# Fitting a helical minibinder to an AraC-family regulator

The chemical problem at this site was to cover a greasy patch while accommodating the polar groups around it. The target, an AraC-family transcriptional regulator from Cyanobacteriota, presented a mostly helical surface where leucines, isoleucines and tyrosines lay among asparagines, glutamates and an arginine. Burying nonpolar surface generally helps binding, but a polar group that loses its water needs a new partner.

Target sequence: MRKIVRSLPIHNSSPLSTLTQQWEGITVEYSCMKAIGEFDFAMPRNTISVAFAPHDRVTWSVDGTASQTTALPPGSVFLYCEHDFVWHYREQVSEYINITLDQQLLNQVAVENSLSTPVEIEYRVIFPDNTILYIAQLLKAEIINKGLAGKVYTESLRNLLMIHLLRNYSFVLVKPQLGNKLLDTFKLNQVKNFIEENLAEDITIADMAAVVHISQFYFARAFKTATGESPYRYLTQRRIERAKIMLSVTRLAIAEVAYRVGFYNQSHFTAQFRKLTKVTPKQYRDGL

Starting binder, 64 residues: GNQILISILKNKLKAASKLIKALENAEKLGLTEEQRESYKESKKILYKVFVNIFTDEVKRQARQ

In silico complex, binder last:
């Protein structure tokens, strides 16, 4: 199942662009944009991101965990692996590239280089790697130049990136049959109960996986297979449903409702509430 | 030993030569000045990639 991939929006008066190119086994998205408010996204498997522009301070979270605030040095690398990511604060110009690599080809390259399959690329964010940075700069130049160096060039760069990732950031996972054997009805109910009992808390995918003694690497896929939603999306839906009840039966301020159902701030809560219900929390309460 | 390392490095040099040739061909296509400078810079960056790759391979073989 494919994750939804979104380009960051263009939302100011300065010239900004998003360039997207799909070459064989590699999809490249290059974007420049002004500072934005809160933005959530999920990347496809095997997506590498390089942030070319520095940020003195960014606030972010992954998979519904507590937010973190760090610097974002120029050239910072992100290895996404089916995780839900949220920028909570980013007020400087962003320039970045997203590179999505085909899984079947990644496995083929692993075999050709005497590596076991199937391979998984590890999750890791905000770290330096000059080889990834340089390959990303080459792909940025090529998407800007509309692929003029040709198919051999882009496929060779893709292969270099794949080999580098396989040798430095991969592991071989012995996968059980996906879904049903890992999350039977009993285990699924245990996870759902844990989520309901801890909605307001900073619970993580690792916390959920631990309830049922499943590696977190398998858990998100198994959960989505069993429920149709990622663990983070499921948690968010449950928080919004509880918020609906609180809006209808209490007079708590909207900010207080957001806090009590586990959101970090009212702005994020309102965005998610509107996304799921098509109205703001205030509109929802007023329309009762 | 050294024979295994030499073989690995020869394959990487073949890959590097292929990439350099593609960039040189692109420069000859009657490009804008900006495109020509972009591909000249790309050649410099590509050398940095292969320096890193060769250095990493030497370190890996020394650990084996």

Every structure and outcome here was computed, and nothing was measured in a lab.

In the starting model, the binder's first helix laid Leu19, Ala22 and Leu23 against target Tyr153. Its second helix ran from Tyr39, beside target Glu142, past Ile45 and Val49 on target Tyr134, to Glu57 opposite target Arg167. Each candidate made one swap in the incumbent, meaning the best design up to that point, and was compared with it.

## Around target Tyr134 and Tyr153

The first candidate swapped binder Ile45 to Met, and the predicted effect was to leave binding about as it was. On the second helix, isoleucine had rested against target Tyr134 and Leu138. The longer methionine kept both and also reached Gln137. Its extra flexibility may have offset the extra contact, and the starting design remained the incumbent.

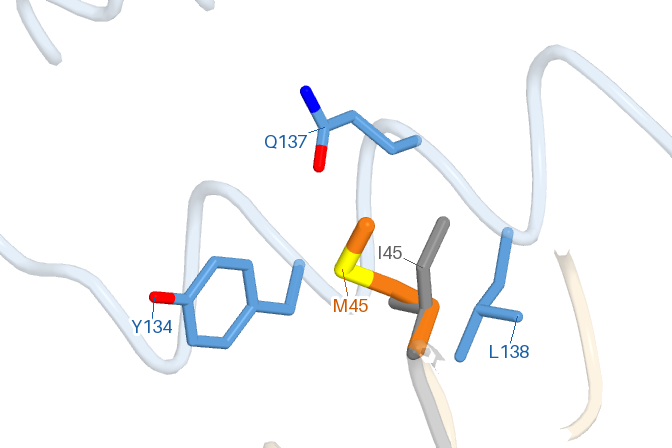
Binder Ile45 to Met, with the old side chain in gray, the new one in orange, and target Tyr134, Gln137 and Leu138 in blue. Each close-up shows one of several predicted models, with close polar atoms joined by dashes; the description keeps to bonds found in a majority of the models.

Computationally, the binder carrying Ala22 to Ile bound more favorably than the incumbent. Alanine's methyl group, on the first helix, had reached only target Tyr153, whereas isoleucine also met Ala149 and Val152. The likely explanation was that a larger hydrocarbon covered nonpolar surface that alanine had left open. This swap was carried forward.

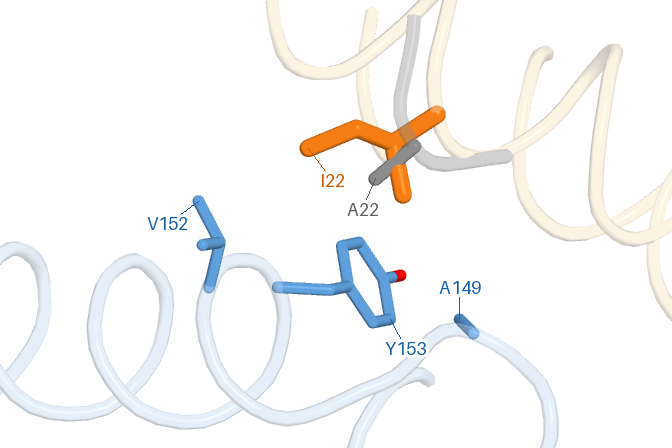
Binder Ala22 to Ile beside target Ala149, Val152 and Tyr153.

The Ile22 to Leu variant was predicted to leave the binder about as able to bind the target as before. Leucine stayed against target Val152 and Tyr153 but gave up Ala149. The two side chains have the same size and different branching, so nonpolar bulk seemed to matter more here than exact shape. Ile22 stayed.

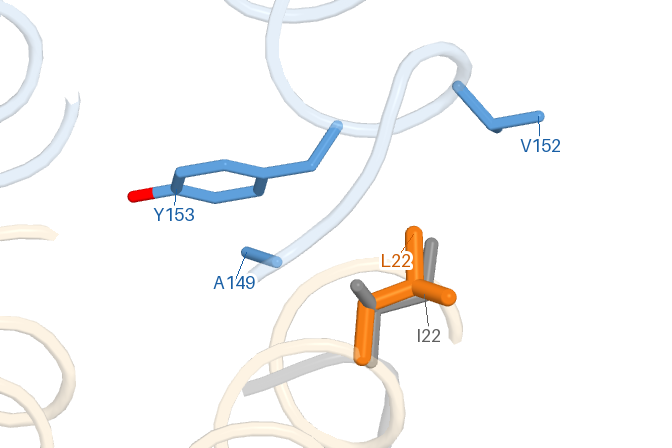
Binder Ile22 to Leu, shown with target Ala149, Val152 and Tyr153.

Next came binder Lys18 to Ala, and the computed verdict was a gain. Lysine had only grazed target Val152, while alanine sat against Tyr153, and the whole binder shifted. Near the start of the first helix, binder Ile4 now met target Asn113 and Arg167, and binder Ser7 formed a hydrogen bond to Asn113. In exchange, binder Leu19 left target Ser156, and binder Ile22 left Val152 and Tyr153.

Replacing a long, charged side chain with a methyl group plausibly let the helix settle differently, so the benefit may have come from well beyond position 18. The incumbent now carried both Ala18 and Ile22.

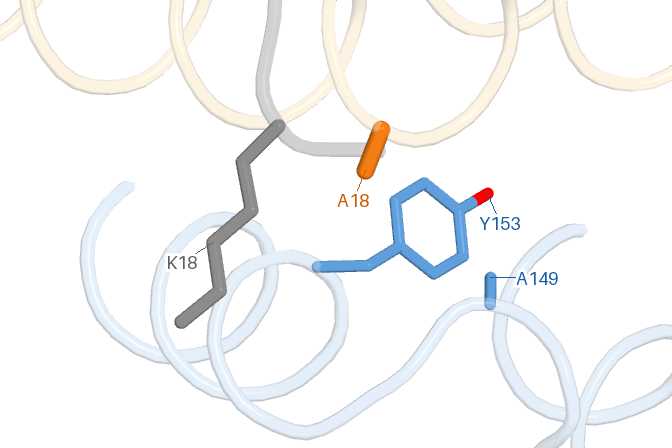
Binder Lys18 to Ala near target Ala149 and Tyr153, with the old binder laid onto the new pose.

## Along the target helix from Ser156 to Asn168

Swapping binder Arg60 to Lys left predicted binding essentially unchanged. Late in the second helix, arginine had leaned on target Arg167, bringing positive charges close together, and had hydrogen-bonded to Asn168. Lysine kept the contact and the hydrogen bond without that close approach of charges. It was still positive, which may explain why so little changed, and Arg60 was retained.

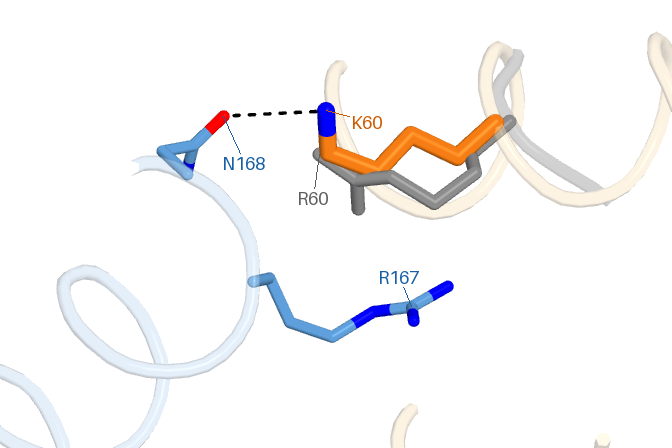
Binder Arg60 to Lys next to target Arg167 and Asn168.

In the calculation, the binder carrying Asn11 to Ser bound comparably to the incumbent. This first-helix asparagine had nestled against target Ser156, Asn159 and Leu160, with a hydrogen bond to Asn159. Serine kept only the contacts with Ser156 and Leu160. Elsewhere, binder Tyr39 lost its hydrogen bond to the backbone of target Ala149. Neither hydrogen bond appeared essential, but with nothing gained, Asn11 stayed.

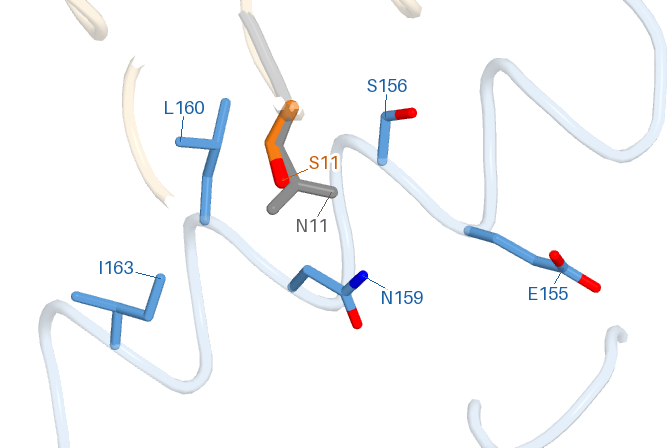
Binder Asn11 to Ser among target Glu155, Ser156, Asn159, Leu160 and Ile163.

The Glu57 to Arg variant was expected to leave the binder less able to bind. Glutamate had formed a salt bridge with target Arg167. Arginine still lay against that residue, but put a positive charge where a negative one had been. Binder Ile53 also lost target His164, while binder Tyr39 added packing against Glu142. Turning attraction into repulsion was the most likely cause, and the swap was dropped.

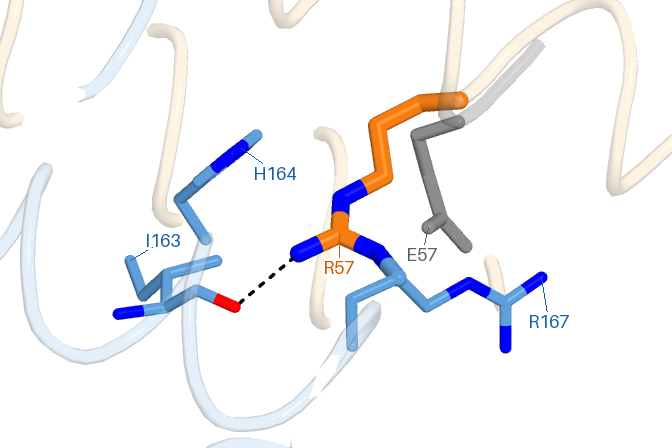
Binder Glu57 to Arg with target Ile163, His164 and Arg167.

For binder Asn11 to Thr, the modelled verdict was a loss. Asparagine's contacts with target Ser156, Asn159 and Leu160 disappeared, and threonine found no lasting partner. Binder Lys14 also came away from target Val152. Since serine had been tolerated without the Asn159 hydrogen bond, losing that bond was not a sufficient explanation. Threonine branches right next to the backbone, which may have suited this helical position poorly. The incumbent kept Asn11.

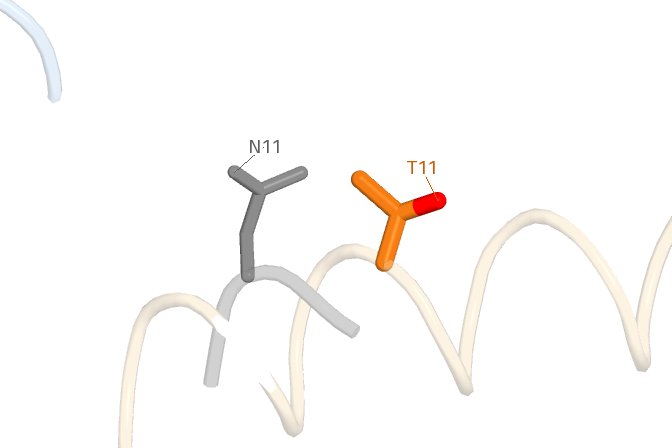
Binder Asn11 to Thr, with the old binder superimposed on the new pose.

## The early turns of the binder's first helix

Changing binder Lys12 to Phe made no real difference to predicted binding. In the incumbent, lysine only brushed target Leu160, and phenylalanine did no more. A large hydrophobic ring offers little unless it can bury itself against something, and this position apparently lay too far to the side. The swap was not kept.

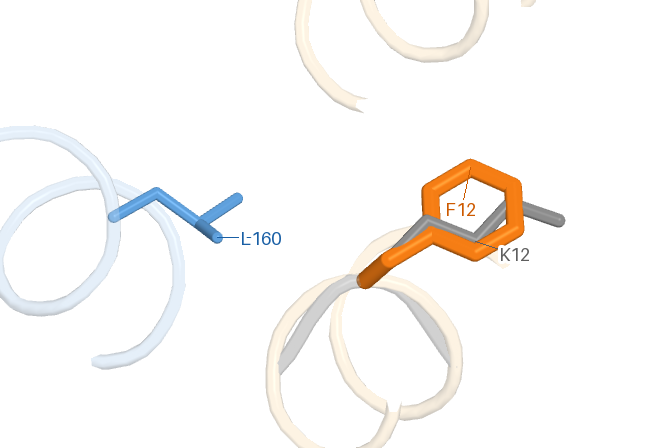
Binder Lys12 to Phe near target Leu160.

With Ser7 to Ile, the binder was computed to bind on a par with the incumbent. Serine's hydrogen bond to target Asn113 gave way to glancing contacts with Glu112, Asn113 and Ile163. That bond may have been worth little, as is common where water can compete for the same groups. Ser7 remained.

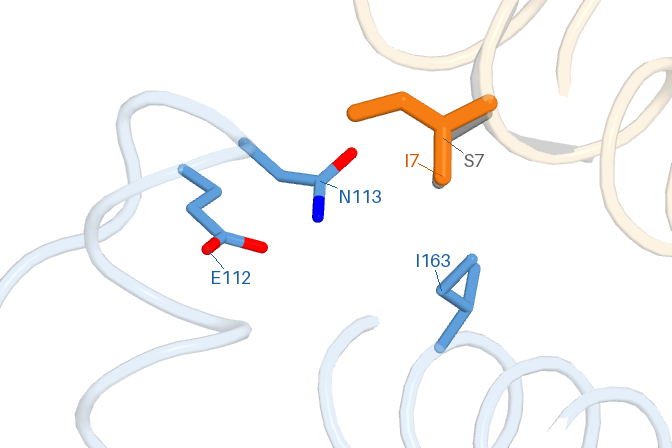
Binder Ser7 to Ile alongside target Glu112, Asn113 and Ile163.

## Target Glu142, Asn145 and the adjoining loop

The Tyr39 to His variant was predicted to leave the binder far less able to bind. From the second helix, tyrosine had lain against target Asn145 and Ala149 and hydrogen-bonded to Glu142 and the Ala149 backbone. Histidine merely skimmed Glu142, Asn145 and Leu148.

The binder also shifted, regaining the earlier contacts of its Leu19 and Ile22, while its Ile4 lost target Asn113 and Arg167 and its Ser7 lost the bond to Asn113. Histidine is aromatic and can form hydrogen bonds, but it was probably too short to stand in for tyrosine. The candidate was set aside.

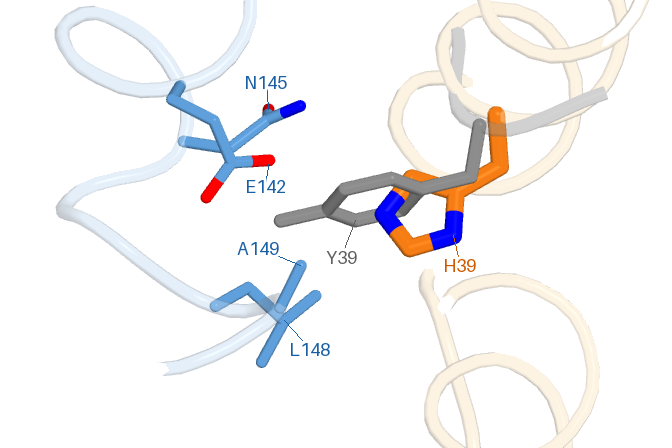
Binder Tyr39 to His facing target Glu142, Asn145, Leu148 and Ala149.

Binder Tyr39 to Gln was evaluated next, and the predicted verdict was a large loss. Glutamine kept none of tyrosine's hydrogen bonds and made only faint contact with target Leu148. The pose moved again, costing the same Ile4 and Ser7 contacts and bringing binder Lys12 near the like charge of target Arg167. Together, the two replacements suggested that a polar group alone was not enough, and that the site favored a large ring with a hydroxyl at its tip. Tyr39 stayed.

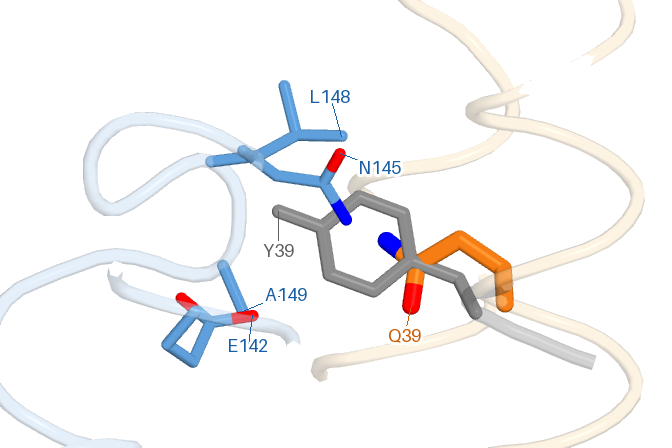
Binder Tyr39 to Gln with target Glu142, Asn145, Leu148 and Ala149.

What binder Gln35 to Arg did to predicted binding was weaken it. One helical turn from Tyr39, glutamine had hardly reached target Asn145 and Leu148, and arginine made fuller contact with both. However, the binder shifted, again recovering the older Leu19 and Ile22 contacts at the expense of those made by Ile4 and Ser7. A closer local fit seemed to have cost a better overall placement, so Gln35 remained.

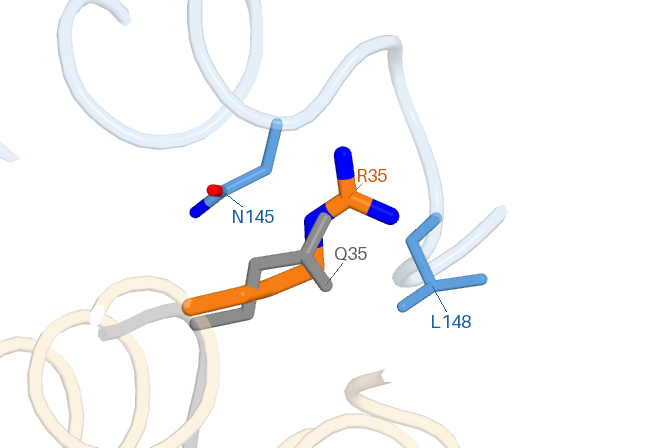
Binder Gln35 to Arg beside target Asn145 and Leu148.

## Across the middle of the interface

Binder Ile45 to Met came up again, now alongside Ala18 and Ile22, and computationally it bound much like the incumbent. Methionine once more added target Gln137 to isoleucine's contacts with Tyr134 and Leu138, though this time binder Leu46 lost touch with Leu138. Either hydrophobic side chain appeared adequate in both backgrounds, and Ile45 was retained.

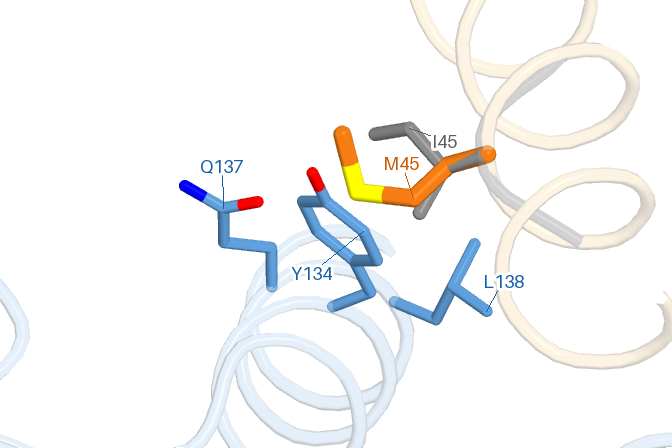
Binder Ile45 to Met against target Tyr134, Gln137 and Leu138.

The Ala18 to Ser variant was expected to make the binder less able to bind. Alanine had rested on target Tyr153, whereas serine had no consistent target contact. The pose shifted, the Ile4 and Ser7 contacts went, and binder Lys12 approached target Arg167. Serine is nearly as small as alanine, so smallness was apparently not enough. With lysine also having fared worse, the inference was that this spot preferred something both small and nonpolar. Ala18 stayed.

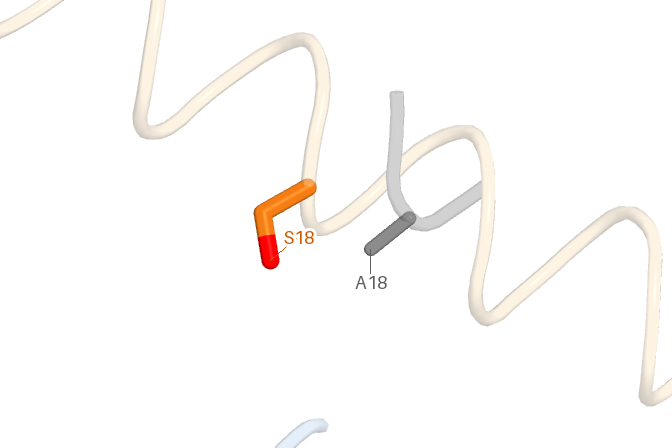
Binder Ala18 to Ser, with the old binder overlaid on the new pose.

For binder Ile53 to Ala, the calculation returned a loss. Isoleucine had reached from the second helix to target Thr131, Leu160 and His164, bridging two target helices. Alanine held on to none of them, and binder Ile8 also lost target Ile163. Trimming this side chain probably left a gap in the interface, and the swap was discarded.

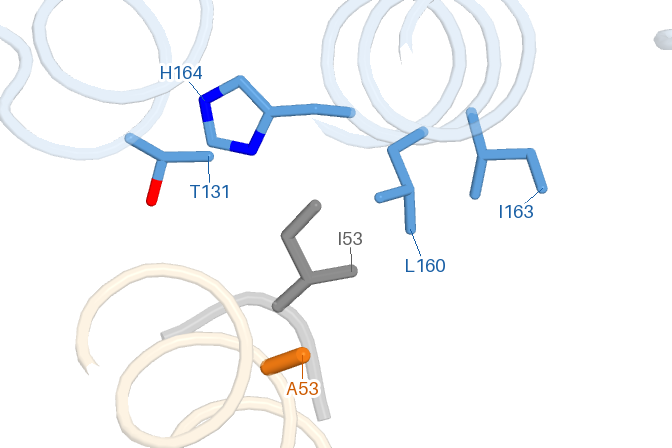
Binder Ile53 to Ala among target Thr131, Leu160, Ile163 and His164.

Swapping binder Asn11 to Gln left modelled binding about where it was. Glutamine preserved asparagine's contacts with target Ser156, Asn159 and Leu160, kept the hydrogen bond to Asn159 and added one to Ser156. The cost of ordering a longer side chain may have cancelled any benefit. Across the variants at position 11, outcomes followed contact with Ser156 and Leu160 more closely than hydrogen bonding. Asn11 was kept.

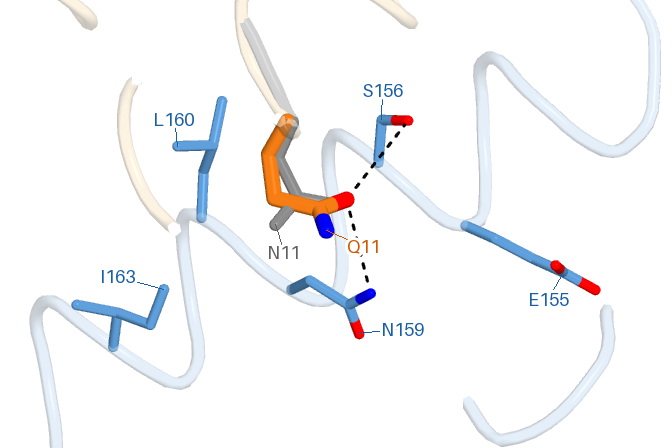
Binder Asn11 to Gln with target Glu155, Ser156, Asn159, Leu160 and Ile163.

## The interface as a whole

The best design carried two swaps, Ala22 to Ile and Lys18 to Ala. It was predicted to bind far better than the starting binder, and its interface was modelled with confidence.

Final binder sequence: GNQILISILKNKLKAASALIKILENAEKLGLTEEQRESYKESKKILYKVFVNIFTDEVKRQARQ

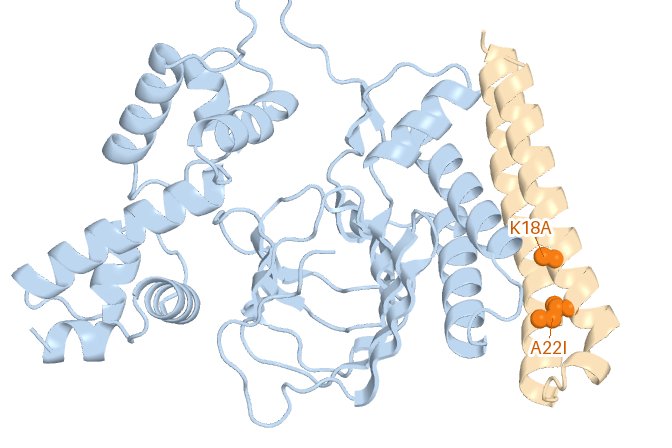
The whole final complex, with the target in pale blue, the binder in pale orange and the side chains that differ from the start as orange spheres.

On the binder's second helix, the predictions favored tyrosine at 39 to span target Glu142, Asn145 and Ala149, and replacing it caused the largest losses. They also favored a bulky hydrophobic residue at 53, between target Thr131, Leu160 and His164, and a negative charge at 57, opposite Arg167. Position 45 accepted isoleucine or methionine, and position 60 arginine or lysine.

On the first helix, they favored a small nonpolar residue at 18, against target Tyr153, and a larger aliphatic one at 22. The latter preference was established before the pose shifted, and in the final model Ile22 lay against target Leu148 instead. Position 11 accepted asparagine, serine or glutamine, all of which stayed in touch with target Ser156 and Leu160.

The choices to avoid, by these predictions, were histidine or glutamine at 39, alanine at 53, arginine at 35 or 57, threonine at 11, and lysine or serine at 18. An added local contact was often no improvement. The favored binder filled the nonpolar middle of the site and sat so that its Tyr39 met the target's Ala149 loop while its Ile4 reached Asn113 and Arg167 at the other end.